Design review of an antibody Fv against a Halobacteriovoraceae GST N-terminal domain-containing protein

The target was the GST N-terminal domain-containing protein from a Halobacteriovoraceae bacterium, possibly one domain of it: MKLYGSLASPYVRRIRIQLEDRKYDFEPINVFSDEGQKELLKYAPTMRVPLLVDRDNVIWDSLLIAQYIAGNPFSLDLQKELVLINEMSDSGIQLYQLRKFNLDSNDKGEFSQNNLRRISSILEYFEQRNLEKWDILSQWLYCTLDWFSFREVYSWKEHSPKLVKFMQDHKDRPYISQTSPG

The starting Fv, with its heavy chain (HC) and light chain (LC) each numbered sequentially: VH: EVQLVESGGGVVQPGGSLRLSCAASGFKLSGYAMHWVRQAPGKGLEWVSVIWLHGINKYYADSVKGRFSISRDDSKNSLYLQMNSLRTEDTALYYCAKQAKRDSNIPFKPNYEMDVWGQGTTVTVSS VL: QSVLTQPPSASGTPGQRVTISCSGSSSDIESKLINWYQQLPGTAPKLLIYSNDQRASGVPDRFSGSKSGTSASLAISGLQSEDEADYYCAASDFSGVTVFGGGTKLTVL

Modelled complex:
Amino acid sequence: MKLYGSLASPYVRRIRIQLEDRKYDFEPINVFSDEGQKELLKYAPTMRVPLLVDRDNVIWDSLLIAQYIAGNPFSLDLQKELVLINEMSDSGIQLYQLRKFNLDSNDKGEFSQNNLRRISSILEYFEQRNLEKWDILSQWLYCTLDWFSFREVYSWKEHSPKLVKFMQDHKDRPYISQTSPG
Amino acid sequence: EVQLVESGGGVVQPGGSLRLSCAASGFKLSGYAMHWVRQAPGKGLEWVSVIWLHGINKYYADSVKGRFSISRDDSKNSLYLQMNSLRTEDTALYYCAKQAKRDSNIPFKPNYEMDVWGQGTTVTVSS
Amino acid sequence: QSVLTQPPSASGTPGQRVTISCSGSSSDIESKLINWYQQLPGTAPKLLIYSNDQRASGVPDRFSGSKSGTSASLAISGLQSEDEADYYCAASDFSGVTVFGGGTKLTVL
């Protein structure tokens, strides 16, 4: 079983945490390089990570990979909450890229403002969510919030005291410290 | 111990402006969404506005949209309502209210109960 | 716009059971959680019931809430004179925009 990924990606980190002590090969890939794209195109048209290759099975994206690893489909409600985390993470990626490429480094444009409103709205949803269980939902949320801090994507800590406590409660778990992006 | 105290009400002519304040004590305002709710004399409750924890998301009743502006200053533990272009129908007792924080296991059902209310400040708009 | 409809008044005698209704569309009631507020004469509103049927702290167990379909109900058993107040149902969407019912004036005879 081979997982193509990058060590800084929250989308890849969530799968690395779920796999724990299972036997797999991690293949670092640069999705922006010619070599990385050529390697990914052997298996899928997406040219994105995470990509899981397990014998004859090729699985993307992280939601399908997570269900494949679990061996069961998730309930609709769980899938919807995981997609909320993806919506927030995707908005964060867009803000990060607009800043990185100097297309809106001060977040002044309506596109950046809409992404900020979406991130804020989804954080407010999770601030009211019970997160005591260390399950796949809480693992995905951890990965995105840690990435927001790592890349300075969104300053969430000041206004999300329950999520700050949540991150503190789980920071010393085995696969959390081992998979830190920085 | 948890308390909200409104101030800044008064009598103004139509077209005038007022700024309402709400001082919170016994809790950190930064952790909660905050609401303004008004009640005209002899009438029911009318929701006016909400500001969320991050201060980015603000929403208004259609009757006040474009005229009222909600804000928060978490360093002063205070909520504000700037009311411009006031009309006689804005005459009411104005309450601030704290939204409760839930620890929900039930996804996708918003429930934003207001668990702490102030005693209100009176705004009278008359010619 | 959303509308929550309540009877404008209700009455009962001490010891009786009174029910106050709150009705609306499927999007106003069925898909949402309903809260109830009590407003004693000359006072600020007070949270009574949240999440359809959960009593707020300090609320006696003679107050109960329920919801079925497009209707929510507040029931007061063992009616007492101090229960004379205005009662409001309310619901919110994900934005926090909140709609109050028109209110029900409860008279204890």

All structures and binding outcomes here came from computational prediction, and none was measured in an experiment.

Trial 1 made the mutation HC P110M in CDR-H3, which outperformed the starting design in silico. The proline had no lasting contact with the target, whereas methionine lay against target Tyr125 and Gln128. Its long, flexible, nonpolar side chain probably filled space that proline could not reach. Hydrogen bonds also appeared from HC Asn57, Ser104 and Asn105 to target Glu124, Arg129 and Asn130, respectively. This variant became the current lead.

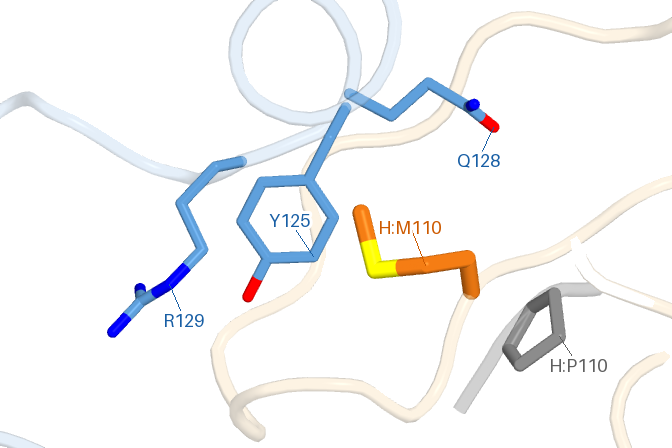
HC P110M beside target Tyr125, Gln128 and Arg129, with the old side chain in gray, the new one in orange and target residues in blue. Each close-up shows one of several predicted models, with close polar atoms joined by dashes; the text follows the consensus of the predictions, so the two can differ.

Trial 2 combined HC N57W, F108V and N111R, and underperformed the current lead in silico by a wide margin. In CDR-H2, Asn57 had hydrogen-bonded to target Ser120, Glu124 and the Arg117 backbone. In CDR-H3, Phe108 had rested against target Lys80, Glu81, Leu84 and Tyr125, while Asn111 only grazed Gln128. The variant could not be placed reliably on the target, so its contacts were unknown. Crowding a polar site and shrinking an aromatic anchor were both plausible causes. None of these mutations was kept.

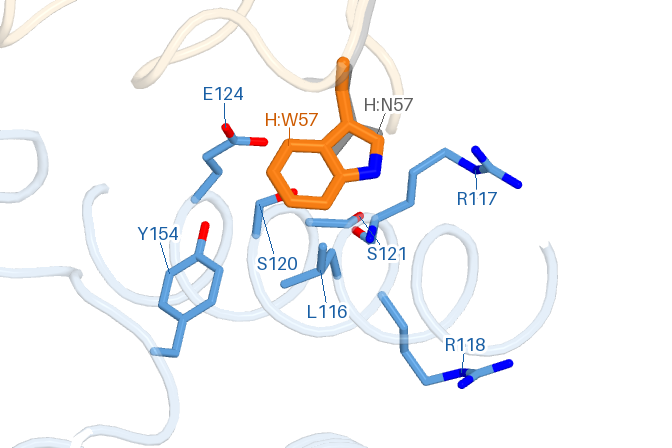
HC N57W, laid onto the earlier design's pose, near target Arg117, Ser120, Ser121 and Glu124.

In trial 3, HC G31V in CDR-H1 outperformed the current lead in silico and was carried forward. Glycine had only skimmed target His159 and Pro161. Valine settled against both rings, suggesting that a compact nonpolar side chain filled a gap there. The HC Ser30 backbone gained a hydrogen bond to His159, and HC Leu53 made side-on contact with that histidine while giving up a backbone hydrogen bond to target Glu124.

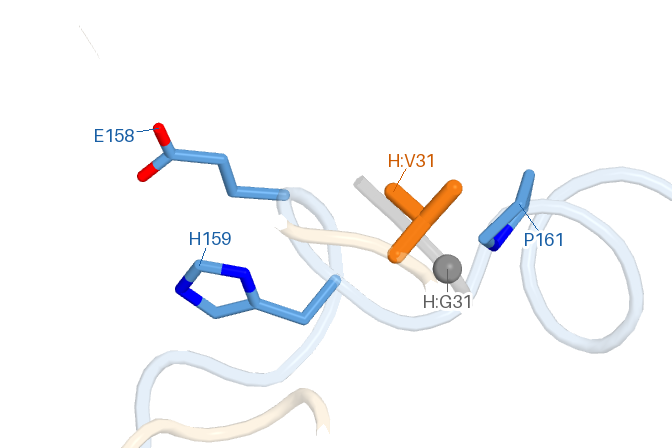
HC G31V with target Glu158, His159 and Pro161.

Trial 4 introduced HC S30K, W52K and N105D, which together outperformed the current lead in silico. In CDR-H1, Lys30 kept the serine's backbone hydrogen bond to target His159 and added packing and a salt bridge with Glu158. In CDR-H2, Lys52 lay against target Glu124 as tryptophan had, and in CDR-H3, Asp105 preserved the hydrogen bond to target Asn130. HC Pro107 also gained contact with target Arg129. Positive charge near the glutamates may have helped, but no mutation could be credited alone. All three passed into the current lead.

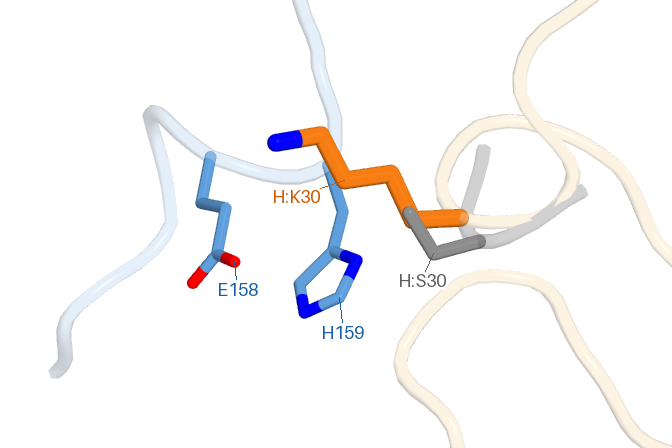
HC S30K with target Glu158 and His159.

With HC L53F, S104R and P107F, trial 5 heavily underperformed in silico and was discarded. In CDR-H2, Phe53 still touched target Glu124 and reached Glu127, but lacked the leucine's backbone hydrogen bond to His159. In CDR-H3, Arg104 retained the backbone pairing with target Gln128 and Asn130 but lost the bond to Arg129. Phe107 met target Tyr125 and Gln128 in place of the proline's partners, Asp77, Glu81 and Arg129. HC Lys30 also lost its salt bridge. The larger side chains, and the loss of proline's rigidity, may have reseated the loops.

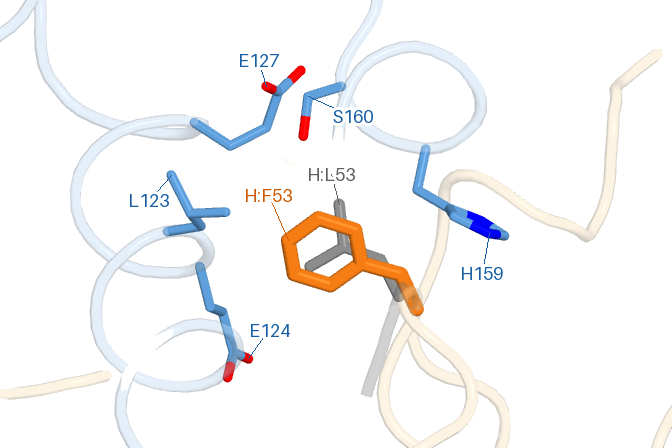
HC L53F with target Glu124, Glu127 and His159.

Trial 6, HC K109Q in CDR-H3, matched the current lead in silico and was not adopted. Neither side chain engaged the target steadily, which probably explained why removing the charge mattered little. LC Phe94 lost contact with target Tyr125 at no evident cost.

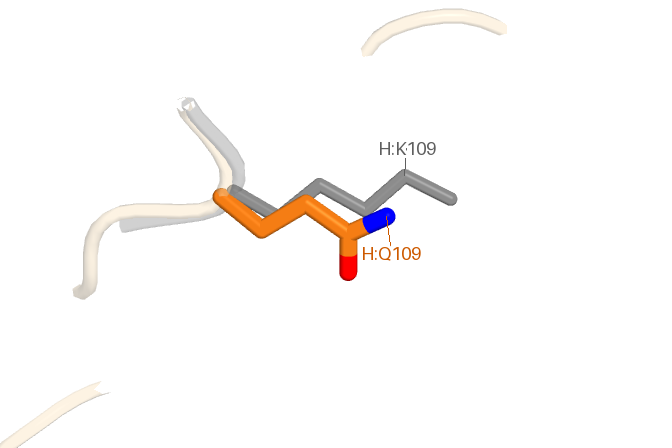
HC K109Q, with no target residue close enough to be drawn.

HC L53T, in trial 7, also came out about level in silico, so leucine stayed. Threonine retained the contact with target Glu124 and the backbone hydrogen bond to His159, and added a backbone bond to the former and packing against the latter. Meanwhile, HC His54 lost contact with target Trp156, and framework HC Arg72 lost its hydrogen bond to His159. The gains and losses may have cancelled.

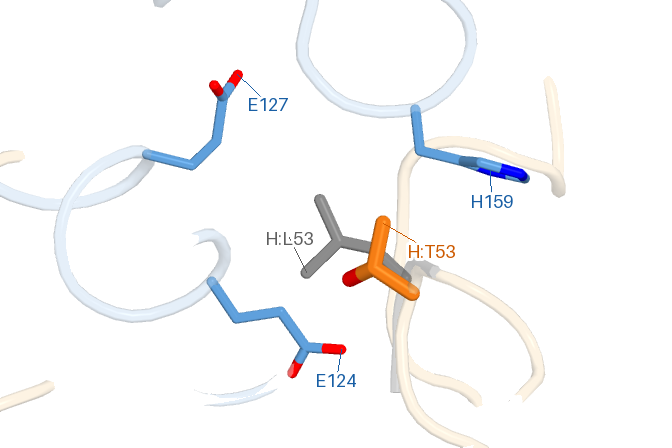
HC L53T with target Glu124, Glu127 and His159.

Trial 8 tested LC Q54E in CDR-L2, and performance in silico was essentially unchanged. Glutamine and glutamate alike had no persistent target contact, so the added charge apparently had nothing to act on. The current lead was retained.

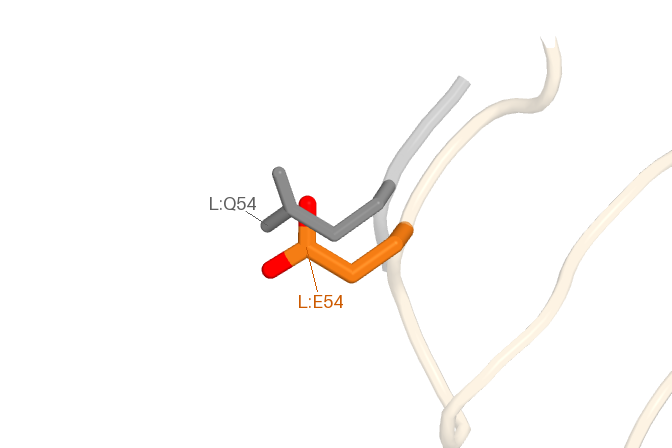
LC Q54E, with no target residue near enough to be shown.

In trial 9, HC N57H underperformed the current lead in silico and was dropped. Histidine reproduced the asparagine's hydrogen bonds to target Ser120 and the Arg117 backbone, still lay against Arg117, and also touched Ser121. HC His54 lost target Trp156, but that had been tolerated in trial 7. The contacts therefore did not explain the result, although the ring may have fitted less comfortably than the smaller amide.

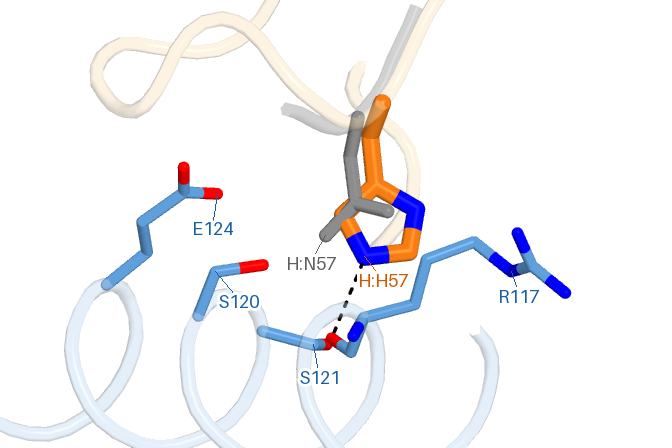
HC N57H with target Arg117, Ser120, Ser121 and Glu124.

Trial 10 brought together HC I56V, D103F and I106Y, and greatly underperformed in silico. In CDR-H2, Val56 stayed against target Arg117 and Ser120 but traded the isoleucine's contact with Tyr154 for Leu116. In CDR-H3, Asp103 had formed a salt bridge with target Lys162 and touched Arg129 and Asn130. Phenylalanine lay against Gln128 and Lys162 but could not pair with the charge. Tyr106 lacked even the isoleucine's slight contact with target Arg129, and HC Asn57 lost its bond to Ser120. The missing salt bridge and Tyr154 contact were both possible causes, and the variant was set aside.

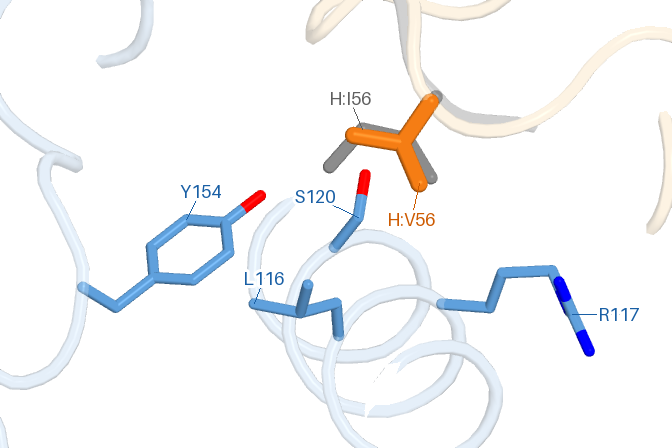
HC I56V with target Leu116, Arg117, Ser120 and Tyr154.

The CDR-H3 mutations of trial 11, HC K101R, R102Y and F108V, sharply underperformed in silico and were not kept. Arg101 preserved the lysine's salt bridge with target Glu127, though its packing moved from that residue to Pro161. Tyr102, like the arginine before it, only brushed target Gln128. Val108 held the backbone hydrogen bond to target Tyr125 and the contact with Lys80, but no longer lay against Glu81, Leu84 or Tyr125. HC Lys30, His54 and Asn57 lost interactions too. Valine was probably too small for the patch, although F108V was never tested alone.

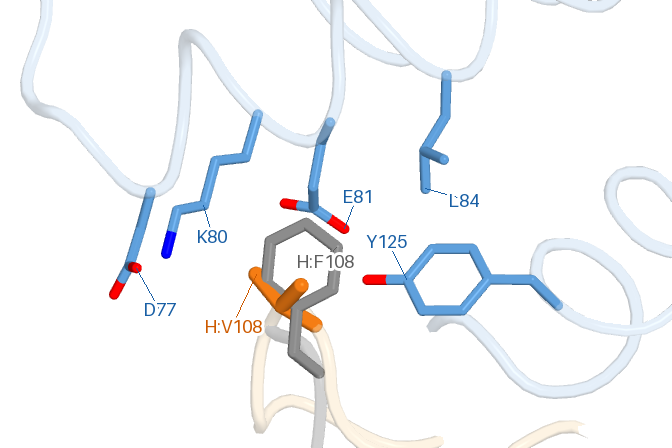
HC F108V with target Lys80, Glu81, Leu84 and Tyr125.

Trial 12, HC K30R, drew level with the current lead in silico and did not replace it. Arginine kept the backbone hydrogen bond to target His159, but bonded to the Glu158 backbone instead of forming the lysine's salt bridge. An unfavorable approach of framework HC Asp74 to Glu158 also disappeared. The salt bridge itself thus seemed replaceable.

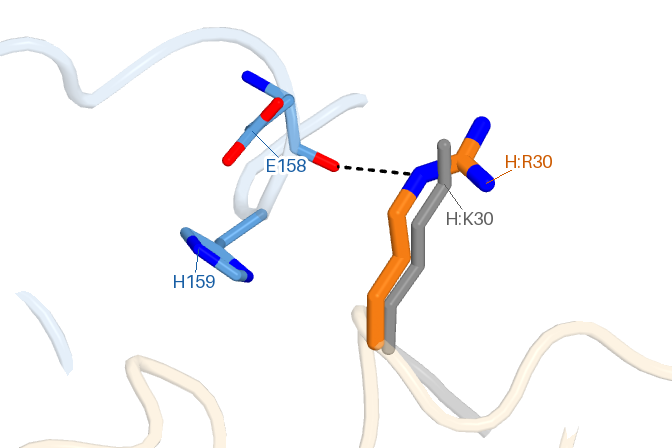
HC K30R with target Glu158 and His159.

For trial 13, HC V31R, K52G and L53R were combined, and the variant underperformed in silico. Arg31 touched target Pro161 but lost the valine's contact with His159, and Gly52 scarcely reached Glu124, which lysine had lain against. Arg53 kept the backbone bond to His159 and added salt bridges with target Glu124 and Glu127. However, HC Lys30 lost its salt bridge, His54 its contact with target Trp156, and Asn57 its bond to Ser120. The new charge pairs apparently did not make up for the poorer fit, and the current lead stood.

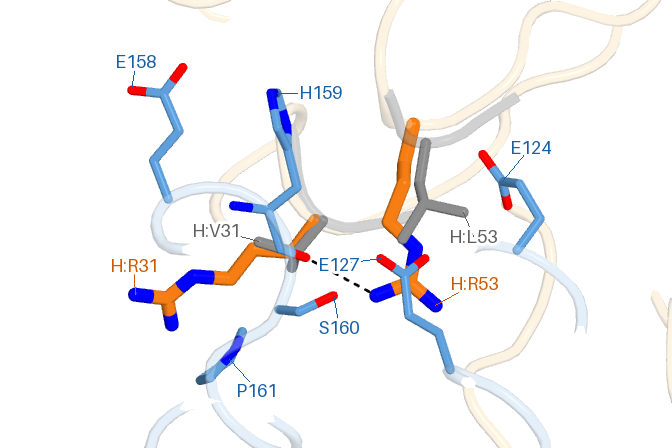
HC L53R and V31R with target Glu124, Glu127, His159 and Pro161.

In trial 14, HC K52R performed on a par with the current lead in silico, and lysine was retained. Arginine lay against target Glu124 as lysine had and added a salt bridge to it. That gain may have been offset elsewhere, since HC His54, Arg72 and Asp103 lost interactions with target Trp156, His159 and Asn130, respectively.

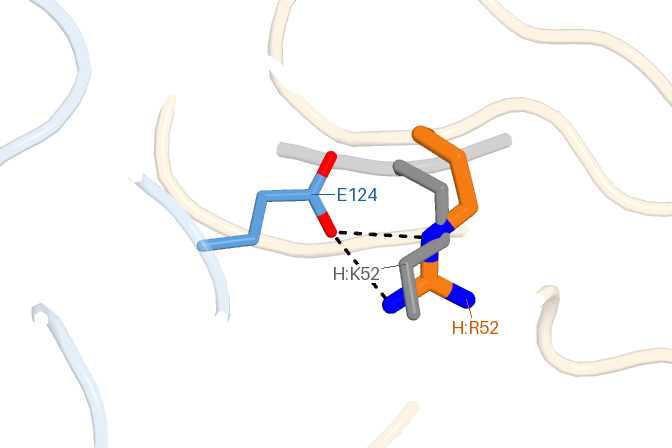
HC K52R with target Glu124.

Trial 15 made HC K30T, I56T and F108W, which underperformed in silico by a large margin and were rejected. Thr30 kept the backbone bond to target His159 and rested against it, but lost Glu158. Thr56 only grazed target Ser120, giving up the isoleucine's packing against Arg117, Ser120 and Tyr154. Trp108 reproduced the phenylalanine's contacts, though HC Pro107 lost target Arg129 and Asn57 again lost its bond to Ser120. The smaller, more polar residue at position 56 was a plausible cause, but it was not isolated.

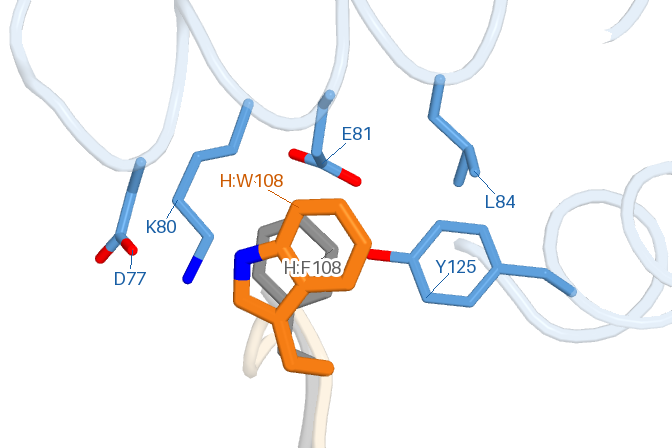
HC F108W with target Lys80, Glu81, Leu84 and Tyr125.

The best design overall was that of trial 4, carrying HC S30K, G31V, W52K, N105D and P110M. It far outperformed the starting design in silico, and its interface was predicted with confidence.

Its sequence was: VH: EVQLVESGGGVVQPGGSLRLSCAASGFKLKVYAMHWVRQAPGKGLEWVSVIKLHGINKYYADSVKGRFSISRDDSKNSLYLQMNSLRTEDTALYYCAKQAKRDSDIPFKMNYEMDVWGQGTTVTVSS VL: QSVLTQPPSASGTPGQRVTISCSGSSSDIESKLINWYQQLPGTAPKLLIYSNDQRASGVPDRFSGSKSGTSASLAISGLQSEDEADYYCAASDFSGVTVFGGGTKLTVL

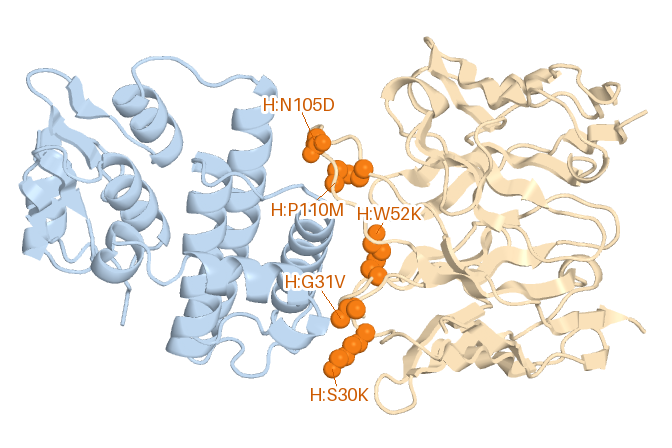
The whole final complex, with the target in pale blue, the binder in pale orange and the side chains that differ from the start as orange spheres.

The predictions favored a heavy-chain interface with nonpolar side chains filling its gaps. The clearest evidence came from HC Met110 against target Tyr125 and Gln128, and HC Val31 against His159 and Pro161, each of which helped alone. Beside the acidic residues, lysine or arginine suited HC positions 30 and 52, facing target Glu158 and Glu124. Leucine or threonine served at HC position 53, with the backbone bonded to target His159, and the small polar HC Asn57 was preferred to histidine at target Arg117 and Ser120.

Other supports were inferred from the modelled contacts and from combined mutations. HC His54 sat among target Ser120, Glu124, Tyr154 and His159, with the nonpolar HC Ile56 against Arg117 and Tyr154. HC Lys101 and Asp103 paired with the opposite charges of target Glu127 and Lys162, and the HC Ser104 backbone bonded to target Gln128 through Asn130. HC Pro107 and the aromatic Phe108 covered the surface around target Glu81, Leu84 and Tyr125.

The predictions disfavored combinations that shrank HC positions 56 or 108, enlarged 53 or 57, or removed Asp103 or Pro107, though individual blame remained uncertain. Extra salt bridges gave no predicted benefit when neighboring contacts were lost, and neither did the mutations at HC position 109 and LC position 54, away from the target.